# Edits to a minibinder against an anti-sigma factor antagonist

Target, an anti-sigma factor antagonist from Streptomycetaceae: MIDVSTRQPVRERSVGPYTVVELHGEIDMLSAPTVTARLDVLTSAGQPLLVLDLRPVTFIDCGGLGVLCRVRRRTLRRGGKLRLVVDGHRIPRILRFVGLNRAFDLYATLPDALH

Starting minibinder, 77 residues: SPPSPEDLKEIFEYHKLAFEVMLDEMEKRGKTDSEGYKDVFKVYEGMKAAYEAGTLDVKKLREAFLELLQEFLDEYQ

In silico complex, binder last:
Amino acid sequence: MIDVSTRQPVRERSVGPYTVVELHGEIDMLSAPTVTARLDVLTSAGQPLLVLDLRPVTFIDCGGLGVLCRVRRRTLRRGGKLRLVVDGHRIPRILRFVGLNRAFDLYATLPDALH
Amino acid sequence: SPPSPEDLKEIFEYHKLAFEVMLDEMEKRGKTDSEGYKDVFKVYEGMKAAYEAGTLDVKKLREAFLELLQEFLDEYQ
């Protein structure tokens, strides 16, 4: 399902030193440019401390994998931290299917990711 | 540990979808003569044949997929 009409695909807020970025819906080749543009801003300076909340994400394809790999690369190049919040098995299974399950720090809840 | 038959099917189906998305994007951009397109197409066809034959090597598939995906993203994203 693609929800491009009434919901923002990306919401950001500050929580202490972290920027929490909430993603929604399908992150795919269609939505990836918008998400990438927002994450590029957040990884363009300093040492970003990012938490991506993927609990509202329903599916990712190669575009979505690209978004995750790009933000990871940009964050790590600046000595930052990237943490993902996932509350089920779908996203972890996709990462495992493609062999990326150890590339990301996964947390079941937002409080755990903010420790 | 080896994947179960059901896990193997899901692994295959996800990679198939992902390759098809890459191929479709390159086709929309008129890049079917590029080396990138030919490389993805070859692995995609080989993966399907190996799955049908019961010889799919998941480790090699994952390695090839991630290399092709990174090249694709570097060029098109």

The site on the target was largely nonpolar, taking in M29, the stretch from F59 to G66, and the stretch from R93 to L100. The binder met it with helices 1 and 3. All structures and binding effects described here were computed, and none was measured. Each variant was compared with the baseline, the best design up to that point.

## H15A

Binder H15, in helix 1, rested against target V98. Swapped into the baseline, H15A was predicted to impair binding severely and was dropped. The variant could not be placed reliably on the target. Alanine probably left too little side chain to cover V98.

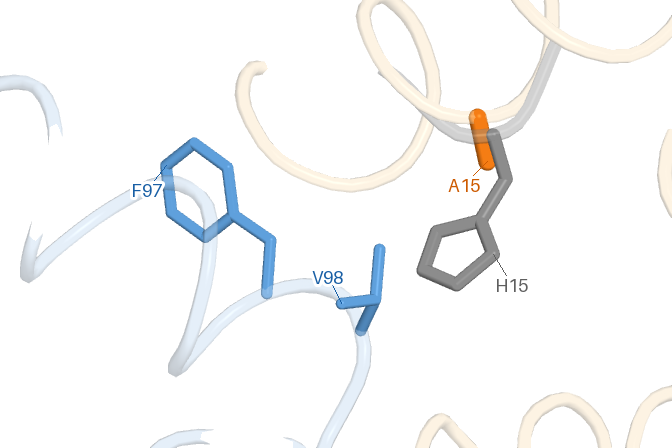
H15A laid onto the earlier design's pose, with the old side chain in gray, the new one in orange and target F97 and V98 in blue. Throughout, dashed lines are the polar contacts of just the one model drawn; the text counts only contacts that most of the models share.

## M22W

Binder M22, in helix 1, only grazed target C62. The prediction was that M22W greatly weakened binding, so methionine stayed. No trustworthy complex emerged, perhaps because the rigid indole needed more room than the flexible methionine.

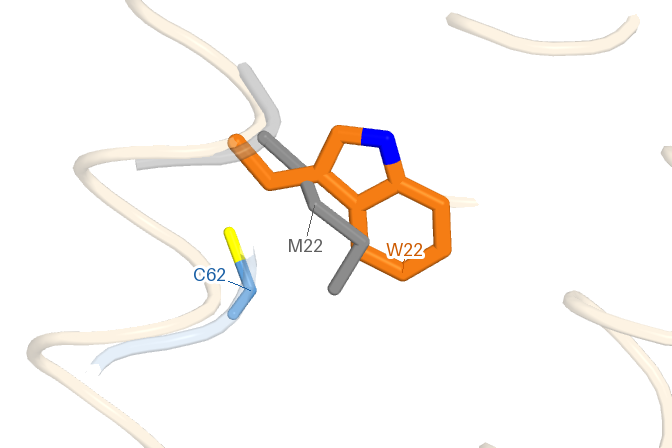
M22W laid onto the earlier design's pose, beside target C62.

## L66V

Binder L66, in helix 3, lay against target L100. With L66V introduced, modelled binding fell sharply, and the edit was set aside. The bound arrangement was uncertain. Valine is shorter and less suited to a helix, and may have failed to reach L100.

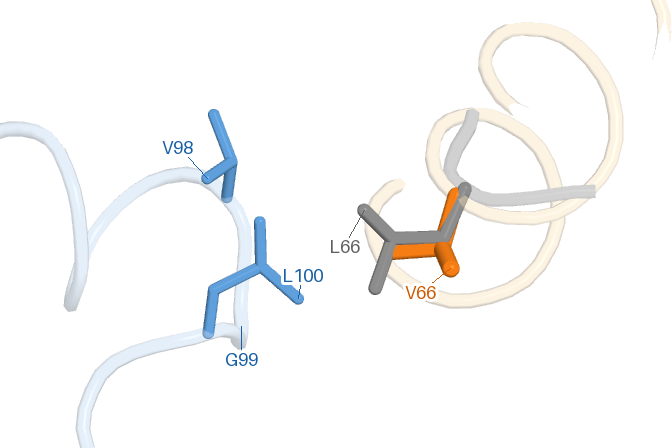
L66V with target V98, G99 and L100.

## F65I

Binder F65, in helix 3, contacted target L65 and V98. Placed in the baseline, F65I badly impaired predicted binding and was not kept. There was no dependable placement to inspect. Isoleucine presumably could not span the two nonpolar side chains as the ring had.

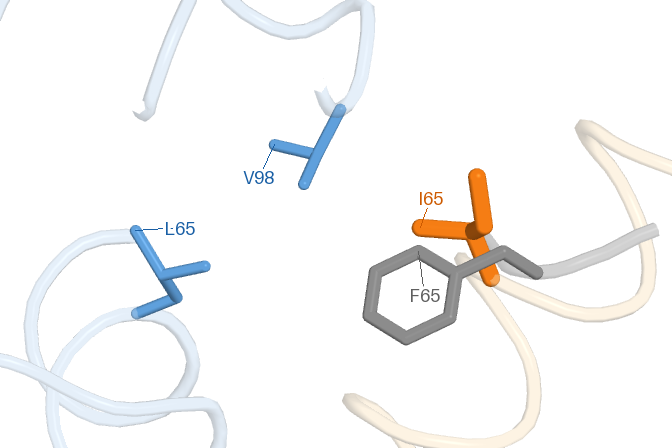
F65I with target L65 and V98.

## R62Q

Binder R62, in helix 3, hydrogen-bonded to the backbone of target R96 and F97 and touched V98 and G99. R62Q was predicted to strengthen binding, and this variant became the baseline.

Q62 preserved those interactions and also settled against target F97, while binder Y14 lost its contact with that residue. Backbone hydrogen bonds need no charge, so a compact, neutral amide may have served better than arginine close to the target's positive R96.

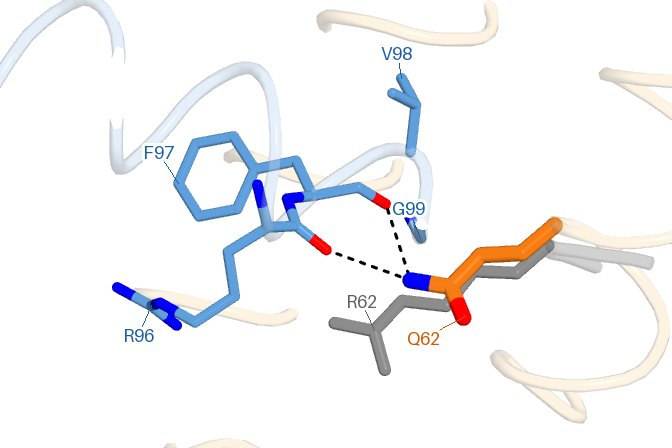
R62Q with target R96, F97, V98 and G99.

## F72I

Binder F72, in helix 3, leaned on target M29. Once F72I was introduced, computed binding was far weaker, and phenylalanine stayed. The variant had no reliable bound position. Aromatic rings pair well with methionine, and losing that pairing was a plausible cause.

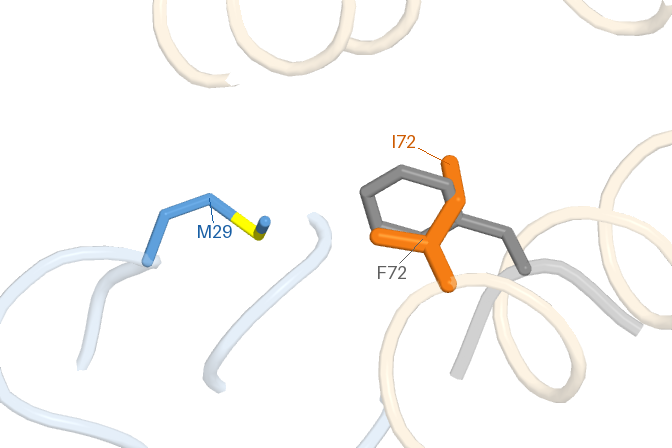
F72I with target M29.

## Y14L

Binder Y14, in helix 1, hydrogen-bonded to the backbone of target I60 and sat among target F59, L65, I94 and V98. Swapped into the baseline, Y14L was predicted to impair binding heavily and was discarded.

L14 merely brushed target I94 and F97, and the binder shifted. Binder L17, V21 and Q62 lost their packing against target F59, M29 and F97, respectively. Tyrosine probably anchored the binder, its ring filling a nonpolar space while its hydroxyl held the target backbone.

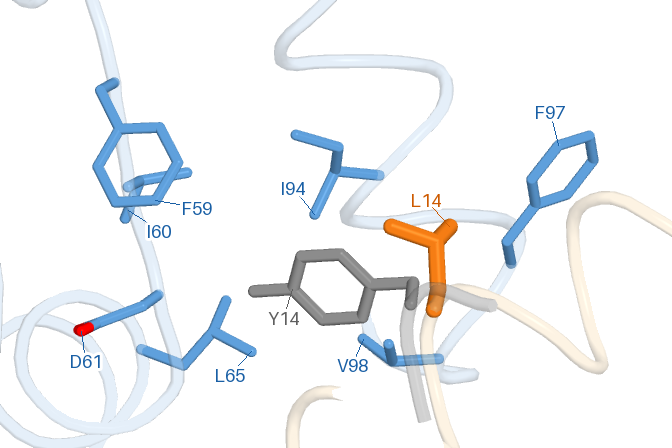
Y14L with target F59, I60, D61, L65, I94, F97 and V98.

## H15Y

Binder H15, which touched target V98, was changed to tyrosine. The prediction was weaker binding, so histidine remained. Y15 kept the V98 contact, reached target F97 and hydrogen-bonded to its backbone. These added contacts did not explain the loss.

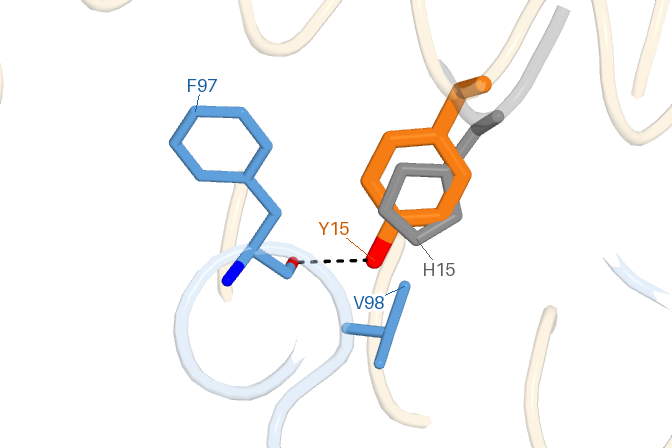
H15Y with target F97 and V98.

## Q62F

Binder Q62 hydrogen-bonded to the backbone of target R96 and F97 and lay along F97, V98 and G99. With Q62F introduced, modelled binding dropped steeply, and glutamine stayed. No convincing complex was obtained. Unlike arginine and glutamine, phenylalanine has no side-chain hydrogen-bond donor, which likely left the target backbone without a partner.

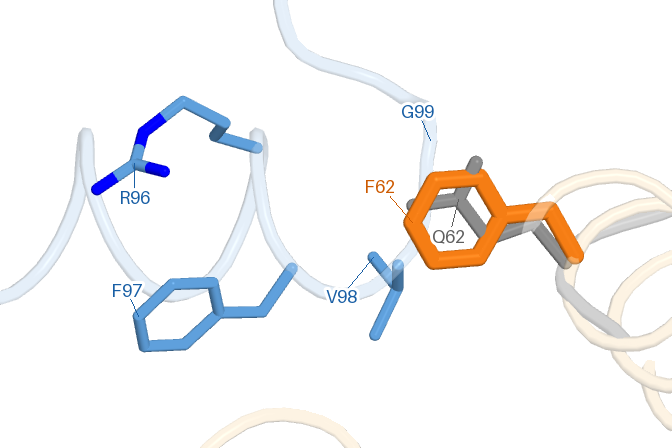
Q62F with target R96, F97, V98 and G99.

## L66K

Binder L66, the neighbor of target L100, was changed to lysine. In the baseline, this edit impaired predicted binding and was not carried forward.

K66 still touched L100 and added a hydrogen bond to the backbone of target G99. Its long chain seemed to supply the reach that valine lacked, but bringing a charge up to a nonpolar patch may have cost more than the bond returned.

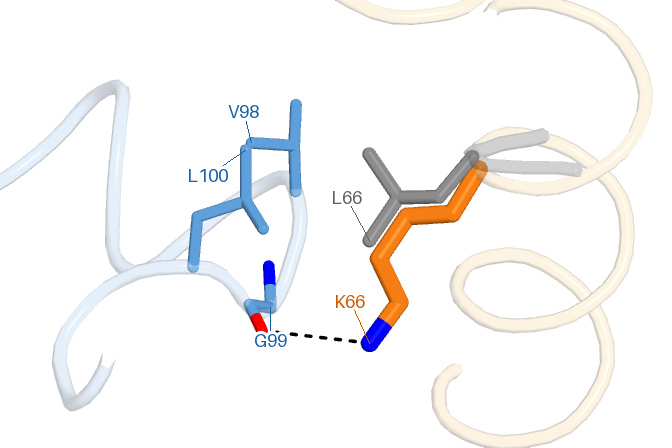
L66K with target V98, G99 and L100.

## M22V

Binder M22 still made only glancing contact with target C62. M22V was predicted to weaken binding and was dropped.

V22 likewise grazed C62, and binder F65 gained a contact there. However, binder Y14 and L17 lost target F59, and binder Q62 lost its packing against target F97. A β-branched residue may have subtly altered how helix 1 was seated.

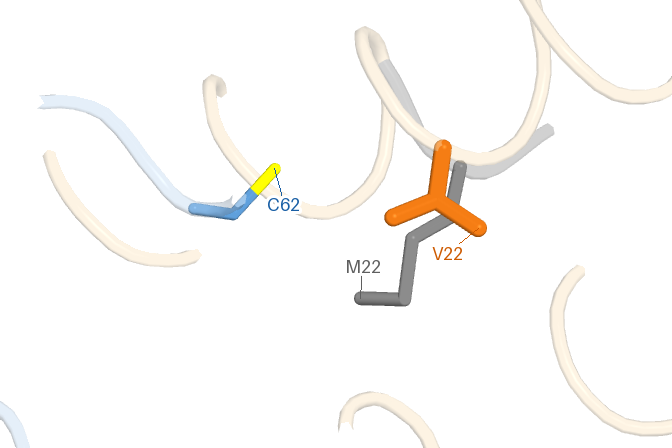
M22V with target C62.

## Q77M

Binder Q77, the C-terminal loop residue, lightly brushed target T36. With Q77M introduced, computed binding improved, and the edit joined R62Q in the baseline. M77 rested on target A32. A flexible nonpolar side chain probably extended the hydrophobic contact at the rim of the site.

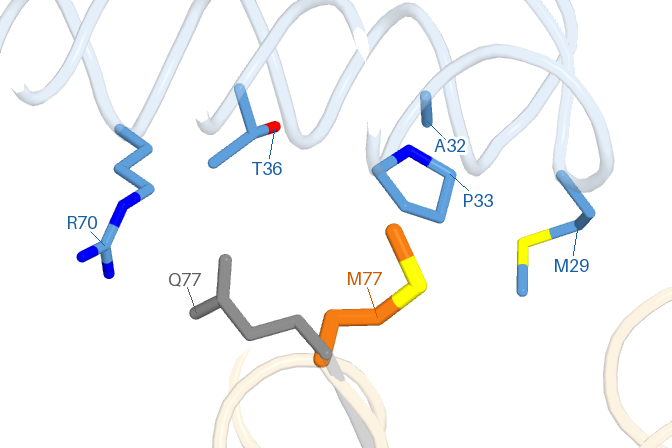
Q77M with target M29, A32, P33, T36 and R70.

## A18L

Binder A18, in helix 1, scarcely reached target C62. Swapped into the baseline, A18L was predicted to boost binding greatly, and it was carried forward with R62Q and Q77M.

L18 fitted against target D61, C62 and L65. Binder V21 gained target D61 and binder M22 closed in on target C62, although binder Y14 gave up target F59 and L65. Leucine likely filled space that alanine had left empty in the middle of the interface.

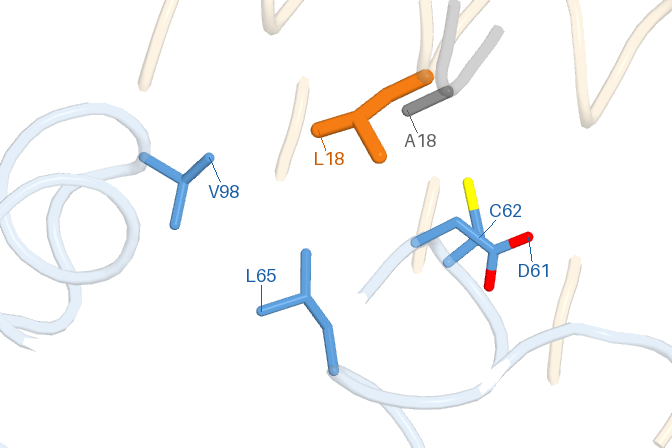
A18L with target D61, C62, L65 and V98.

## L69R

Binder L69, in helix 3, pressed against target C62 and L65. The prediction for L69R was far weaker binding, so leucine stayed. The variant could not be positioned with confidence. Arginine would probably have buried a bulky, charged group in the nonpolar center.

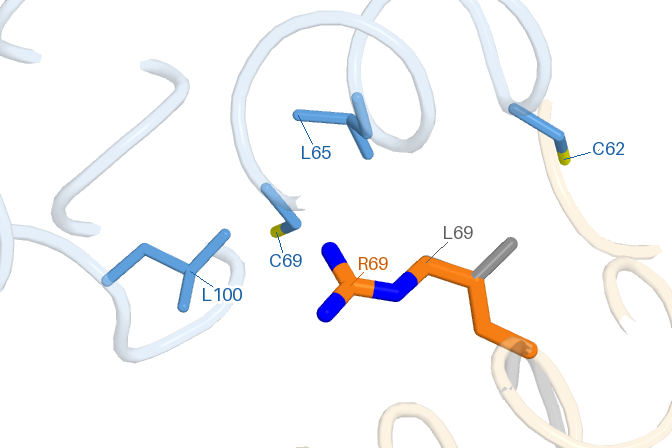
L69R laid onto the earlier design's pose, with target C62, L65, C69 and L100.

## M22Y

In the current baseline, binder M22 sat against target C62. When M22Y was introduced, modelled binding weakened greatly, and the edit was discarded.

Y22 contacted target M29 instead. Binder L73 gained target R70, and binder D74 formed a salt bridge with target R73. Meanwhile binder L18 lost target C62, and binder D7 lost the salt bridges it had been making with target R93 and R96. The ring may have favored one end of the interface at the expense of the other.

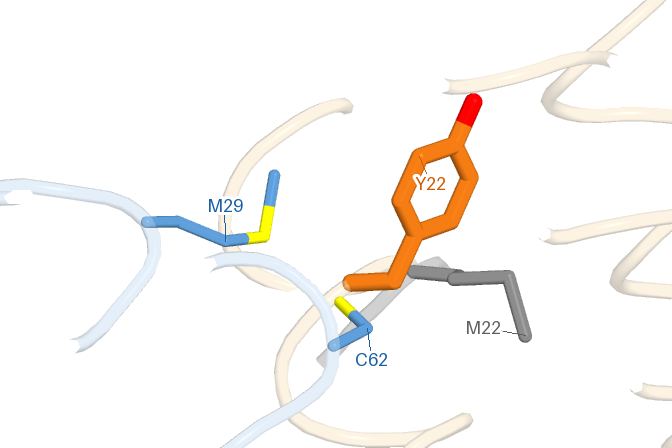
M22Y with target M29 and C62.

## F72I revisited

Binder F72 still lay on target M29 in the baseline that now included Q77M and A18L. Here too, F72I was predicted to impair binding severely and was not kept. I72 hardly reached M29, and binder V21 lost target D61. Better packing elsewhere apparently did not make up for the ring.

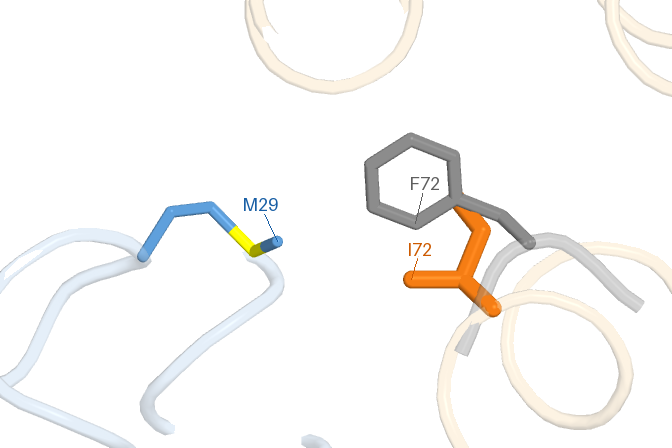
F72I beside target M29.

## K28R

Binder K28, in helix 1, had no consistent contact with the target. K28R was predicted to leave binding about the same, and the baseline stood. R28 found no lasting partner either, which probably explained the tolerance for this charge-preserving swap. Binder V21 and M22 lost their packing against target D61 and C62, respectively, without evident cost.

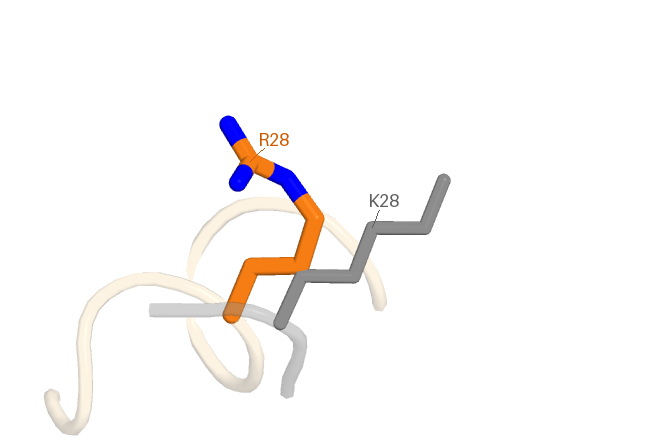
K28R, with no target residue near enough to be drawn.

## The resulting design

The best design carried A18L, R62Q and Q77M: SPPSPEDLKEIFEYHKLLFEVMLDEMEKRGKTDSEGYKDVFKVYEGMKAAYEAGTLDVKKLQEAFLELLQEFLDEYM

Its predicted binding was far better than that of the start, and its interface was modelled with confidence. In this complex, binder M77 lay against target M29 rather than A32.

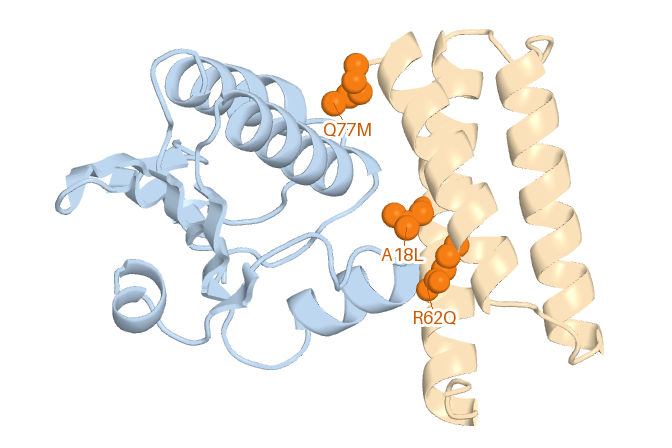
The whole final complex, with the target in pale blue, the binder in pale orange and the side chains that differ from the start as orange spheres.

## What this target wants from a binder

The predictions favored close nonpolar packing around target C62, L65 and V98, supplied by leucines at binder positions 18 and 69 and phenylalanine at 65. Toward the edges, they favored binder L66 against target L100, and binder F72 and M77 near target M29.

Polar groups were favored at two places where they met the target backbone: binder Y14 at target I60, and binder Q62 at target R96 and F97. Histidine was the best residue tried at binder position 15, as was methionine at 22. Binder D7 and E10 formed salt bridges with target arginines, though no edit tested their value.

The changes to avoid, by these predictions, were shrinking the side chains at binder positions 14, 15, 65, 66 and 72, placing aromatic rings at 22 or 62, and introducing positive charge at 66 or 69. An extra hydrogen bond was not enough to justify an edit, since H15Y and L66K each gained one and were still predicted to bind more weakly.